A phenylalanine on a helix of the target, with two binder loops resting against it, is the landmark of this site. The target is the RWD domain of the probable serine/threonine-protein kinase ifkC from Dictyostelium discoideum, and the binder is a 115-residue nanobody.

Target sequence: MELEALQAIFNDEFITMDPIIINRNMDTIIEGIKPIRESARFRITIKPYVGDDEKCFVSIYLVVGFPEKYPVVLPSIQVLVNKGLPQKKAIELEEKLIRESQGKIGNIMIFDLCEIAKDFLNEN

Starting nanobody: QLQLVESGGGLVQAGGSMRLSCAASRNADIPYSGWHRQAPGKQRELVAKIISGGIKYADSVKGRFTISRDNTKNTVYLQMNSLKVEDTAVYYCAAYTRDEGPLYWGQGTQVTVSS

This is the structural model for those sequences.
């Protein structure tokens, strides 16, 4: 169970959020609006490697939504700045994670995406 | 399938020391190794972890516990010093592998700290 593993691995850096559900009685495909039904949504705090006792000047939130057929269907991925990272770099990271996720369809992927994000913060 | 075997638990007096070991059944790429514990009537909690080149400790054990890994033996250790009665719990090791996720758990080893 990927979700249970992420909770255990990230502990207090893992926050459960309410899944996004769009009411089917109001569903239309007109104008690009589609029904959304997530099975899970959560946030993980990502920091560069700085050791247990060192201050961290950069961190982001990785916000993830699982559609019902995840991992056969791509997850929703959003990067929000917590501190220190310019918004331009956050957008760059988000685009990188979305691209990386495409190569991982069919497999659990969130731990690997977190590692990519951490490496990005270490380089920037 | 990866298997994890804990050892080293038992009874110890407060102020004492104990070393837990967690041996993996095979050589694998293990980007996450951790020790968790569950006291009676409480939820399982993180004690210490090694994740992607970083080590983190729960606040309640900082300065007293040390996690380490010996890759030649596929073994992760938890050195526990200055033990307190509050450290009494079943201790579980956990590992995440890139090729087999999800998280693997050992059977647990009882640590009992007497006053």
């Amino acid at each position: 169970m990927e979700l249970e593993a992420l909770q255990a691995i990230f502990n207090d850096e893992f926050i459960t959020m309410d899944p996004i559900i769009i009411n089917r009685n109001m569903d239309t495909i007109i104008e690009g609006i589609k029904p959304i039904r997530e099975s899970a949504r959560f946030r993980i705090t990502i920091k560069p490697y700085v050791g247990d006792d060192e201050k961290c000047f950069v961190s982001i939130y990785l916000v993830v939504g699982f559609p019902e057929k995840y991992p056969v269907v791509l997850p929703s991925i959003q990067v929000l700045v917590n501190k220190g990272l310019p918004q331009k770099k956050a957008i760059e990271l988000e685009e990188k994670l979305i691209r990386e996720s495409q190569g991982k369809i069919g497999n659990i992927m969130i731990f690997d995406l977190c590692e990519i994000a951490k490496d990005f913060l270490n380089e920037n | 399938q990866l298997q994890l075997v804990e050892s080293g638990g038992g009874l110890v007096q407060a102020g004492g020391s104990m070393r837990l070991s967690c041996a993996a059944s095979r050589n694998a790429d293990i980007p996450y190794s951790g020790w968790h514990r569950q006291a009676p009537g409480k939820q399982r909690e993180l004690v210490a972890k090694i994740i992607s080149g970083g080590i983190k400790y729960a606040d309640s054990v900082k300065g007293r516990f040390t996690i380490s890994r010996d890759n030649t033996k596929n073994t992760v250790y938890l050195q526990m010093n200055s033990l307190k009665v509050e450290d009494t719990a079943v201790y579980y090791c956990a590992a995440y592998t890139r090729d087999e996720g999800p998280l693997y758990w050992g059977q647990g080893t009882q640590v009992t700290v007497s006053s």

Every structure and outcome here is computed, with no assay behind it. Numbering runs sequentially along each chain, not by an antibody scheme.

That phenylalanine is target F111, contacted at the start by binder P31 and Y32 from CDR1 and Y96 from CDR3, while I51 reaches in from a third loop, CDR2. The nanobody framework lies against target A8 and N11.

## K56→T

The short version for K56→T is likely no change in binding. This CDR2 lysine only grazes target G51 and D52, and threonine still grazes G51, so there is probably little to lose. The starting design remains the current lead.

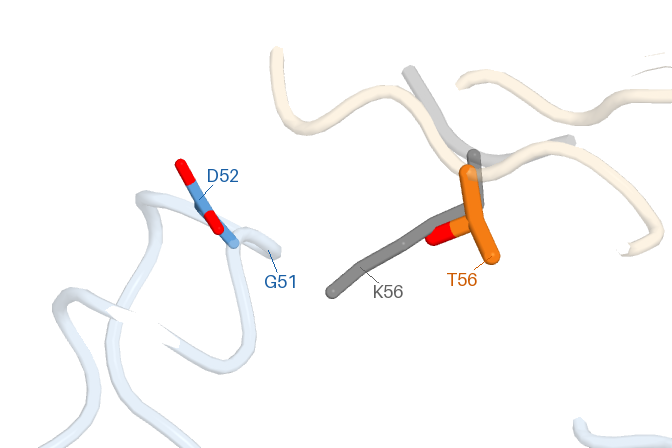
K56→T beside target G51 and D52, with the old side chain gray, the new one orange and target residues blue. Each close-up shows one of several predicted models, with close polar atoms joined by dashes; the description keeps to bonds found in a majority of the models.

## G54→W

The model says G54→W slightly strengthens the interface. Glycine in CDR2 hardly reaches target Y49, whereas tryptophan lies against it, plausibly burying more surface. Contacts also shift in CDR1 and CDR3, so the gain need not be local. This mutant becomes the current lead.

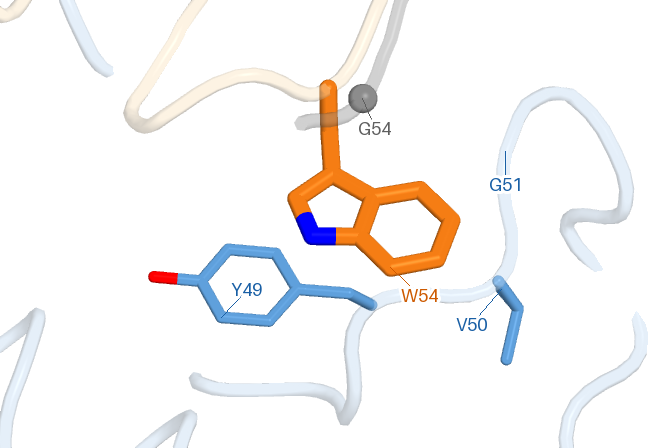
G54→W with target Y49, V50 and G51.

## Y32→V

For Y32→V, the predicted call is greatly reduced binding. The CDR1 tyrosine rests on target I9, and with valine the model cannot place the nanobody reliably. A short, branched side chain probably fails to span the same gap.

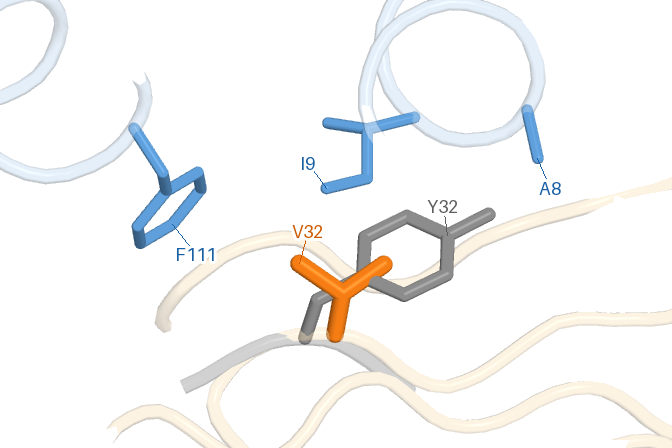
Y32→V with target A8, I9 and F111.

## P31→A

The computed verdict on P31→A is reduced binding. Alanine touches target F111 just as proline does, and other contacts are both gained and lost, so they offer no clear explanation. Proline may help by restraining the CDR1 backbone.

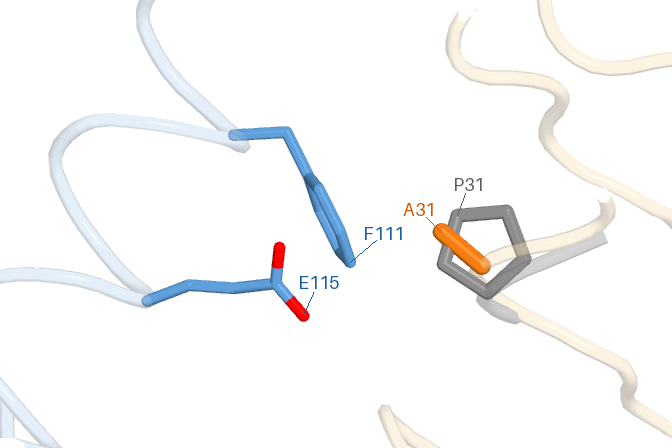
P31→A with target F111 and E115.

## S52→W

With S52→W, predicted affinity goes sharply up. The CDR2 serine touches target Y49 and hydrogen-bonds to target E115. Tryptophan keeps a bond to E115 while settling against target F10, F111, C114 and K118. The indole seems well matched to this patch, offering a broad nonpolar face to the hydrophobic residues and an NH to the carboxylate. The mutation joins W54 in the current lead.

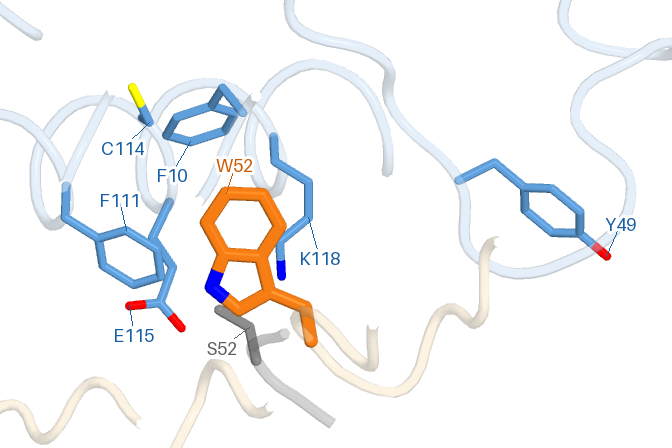
S52→W with target F10, Y49, F111, C114, E115 and K118.

## W54→G

In brief, W54→G likely leaves binding about the same. The reversion gives up packing against target Y49, V50 and D53 and a hydrogen bond to the target G51 backbone. New contacts, including a salt bridge from binder K56 to target E13, may compensate. W54 looks dispensable alongside W52, though the current lead keeps it.

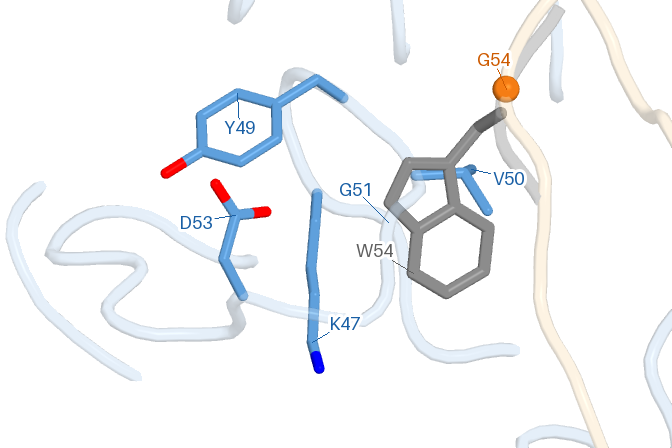
W54→G with target K47, Y49, V50, G51 and D53.

## W52→N

According to the model, W52→N greatly weakens the interface. Asparagine still hydrogen-bonds to target E115 but loses the packing against target F10, F111, C114 and K118. I infer that the polar contact alone cannot replace the buried ring.

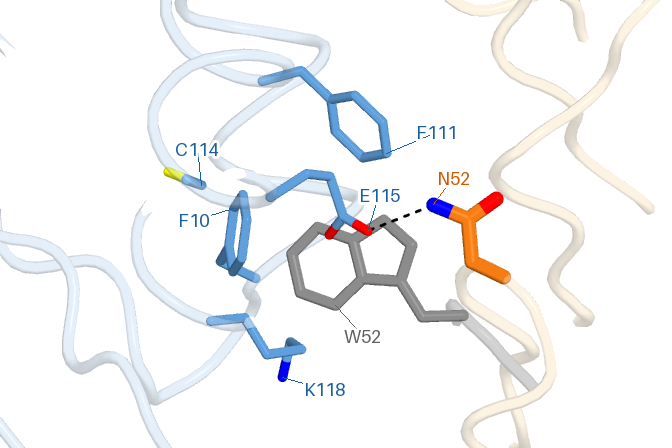
W52→N with target F10, F111, C114, E115 and K118.

## K49→W

Turning to K49→W, the prediction is much weaker binding. This CDR2 lysine donates a hydrogen bond to the backbone of target I9, near the end of a helix, where exposed carbonyls generally welcome a positive charge. Tryptophan yields no dependable pose, perhaps because it is both bulky and neutral.

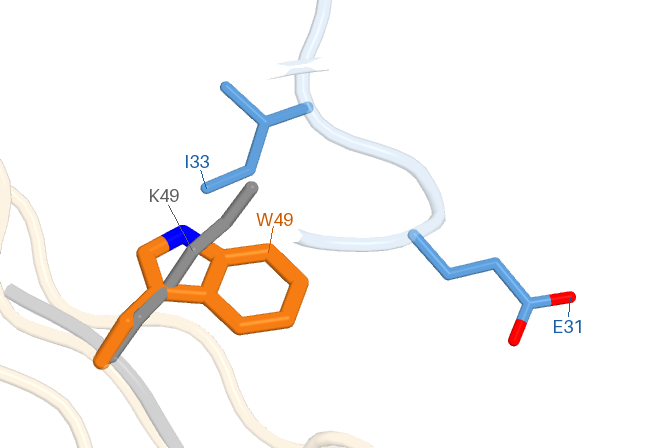
K49→W, with the previous binder superimposed on the new pose and target E31 and I33 drawn.

## K49→Y

The verdict on K49→Y is sharply reduced binding in the prediction. Again the model finds no convincing arrangement. Tyrosine can donate a hydrogen bond, but apparently cannot stand in for a flexible, charged lysine at the target I9 backbone.

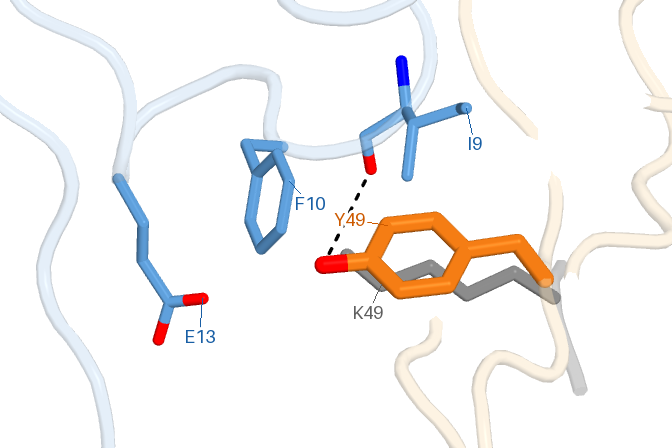
K49→Y with target I9, F10 and E13.

## K49→Y/G101→I

Predicted affinity for K49→Y/G101→I is far down. Tyrosine merely brushes target I9 and E13, without the backbone bond, and the framework loses its hold on target A8. In CDR3, glycine's glancing contact with target I108 gives way to an isoleucine with no lasting partner. K49→Y is damaging enough alone to explain the result, and G101→I does not rescue it.

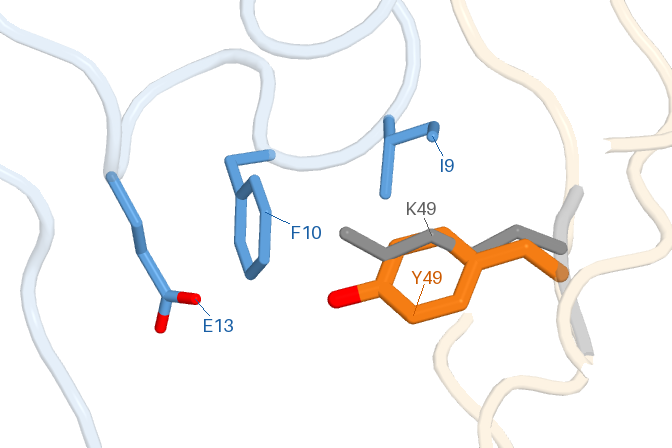
The K49→Y mutation of this pair, with target I9, F10 and E13.

## P31→Y/G53→A

The upshot of P31→Y/G53→A is likely much worse binding. Beforehand, proline sits against target F111 and the CDR2 glycine has no consistent contact; afterwards, no pose is trustworthy. Tyrosine might crowd the interface, or alanine might strain the loop, but the pair cannot separate these effects.

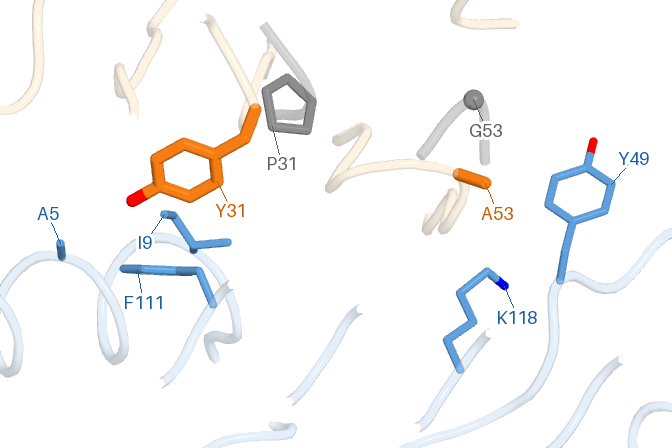
P31→Y/G53→A with target A5, I9, Y49, F111 and K118.

## T97→V/G101→R

The model has T97→V/G101→R strengthening the interface slightly. Neither new CDR3 side chain holds a steady contact, and of the old pair only glycine skims target I108. Binder P102 now meets target M1 and E2, while binder D99 comes near the like-charged target D112. A small loop adjustment could explain the gain, though neither mutation can be credited alone. Both enter the current lead.

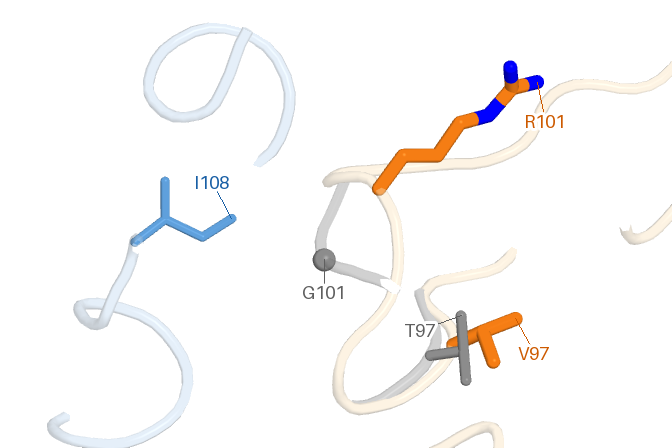
T97→V/G101→R with target I108.

## W52→F

On W52→F, the predicted call is a large loss of binding. Phenylalanine retains most of the packing but no longer reaches target F10 and cannot hydrogen-bond to target E115. Aromatic character alone seems insufficient, so the indole's extra reach, possibly with its NH, probably matters.

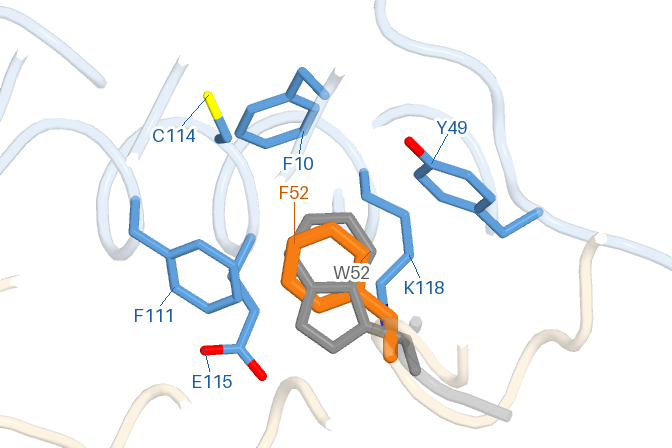
W52→F with target F10, Y49, F111, C114, E115 and K118.

## K49→F/W52→N

The modelled verdict on K49→F/W52→N is greatly reduced binding. The mutant removes both the lysine bonded to target I9 and the indole beside target F111, and the complex has no reliable geometry. W52→N is already costly by itself, so the share due to K49→F is unknown.

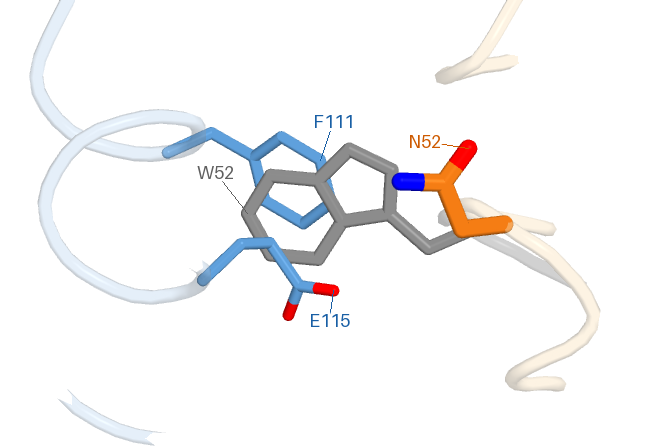
W52→N with target F111 and E115, the previous binder superimposed on the new pose.

## W54→D

For W54→D, predicted affinity stays roughly flat. Aspartate still lies against target Y49 and V50, and bonds to the backbone of target V50 in place of G51. This loop seems to accept very different partners. Binder W52 also loses its bond to target E115, suggesting that its shape counts for more than that bond. The current lead is unchanged.

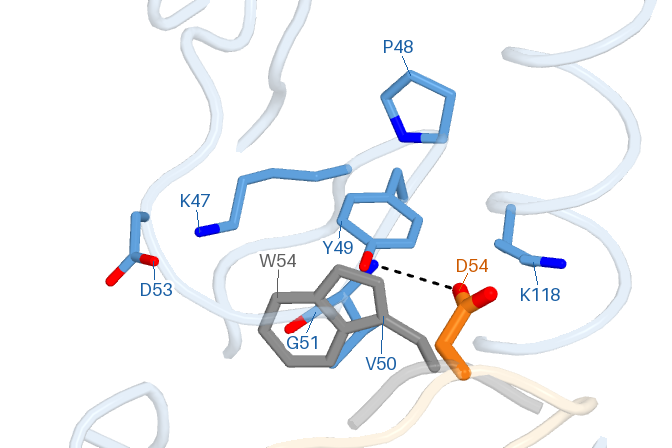
W54→D with target K47, P48, Y49, V50, G51, D53 and K118.

## K49→D

Put briefly, K49→D likely binds far worse. No credible pose emerges. Aspartate is shorter than lysine, cannot donate its hydrogen bond to target I9, and may be repelled by nearby target E13.

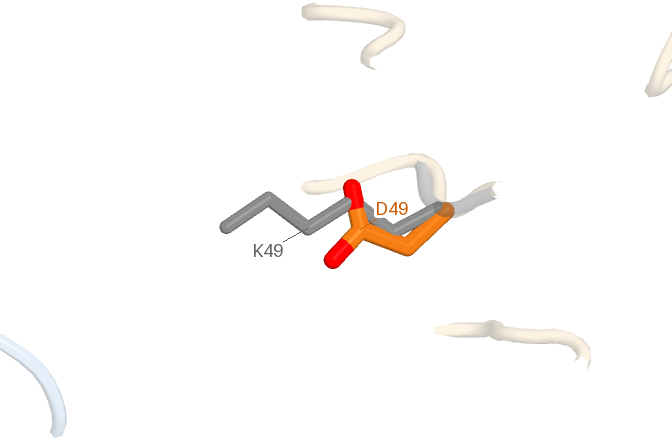
K49→D, with the previous binder superimposed on the new pose.

## What the predictions favor

The best design carries S52→W/G54→W/T97→V/G101→R and is predicted to bind far better than the start, with a confidently modelled interface.

Final nanobody: QLQLVESGGGLVQAGGSMRLSCAASRNADIPYSGWHRQAPGKQRELVAKIIWGWIKYADSVKGRFTISRDNTKNTVYLQMNSLKVEDTAVYYCAAYVRDERPLYWGQGTQVTVSS

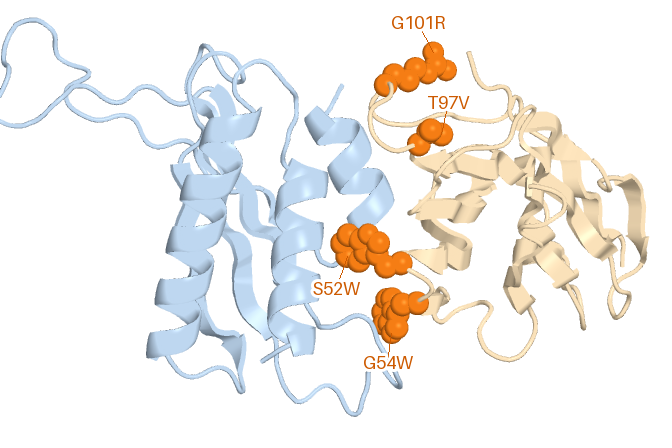
The final complex, with the target pale blue, the binder pale orange and side chains that differ from the start as orange spheres.

The predictions favor two anchors in the binder's CDR2. One is tryptophan at 52, covering the patch around target F10, F111 and C114 and reaching E115. The other is lysine at 49, bonded to the target I9 backbone. In CDR1 they favor keeping tyrosine at 32 against target I9 and proline at 31 against target F111.

Binder positions 54 and 56 tolerate the substitutions tried, and the paired CDR3 mutations add only a little. The predictions argue against an aromatic or acidic residue at 49, a smaller side chain at 52, and trimming the CDR1 residues at 31 and 32.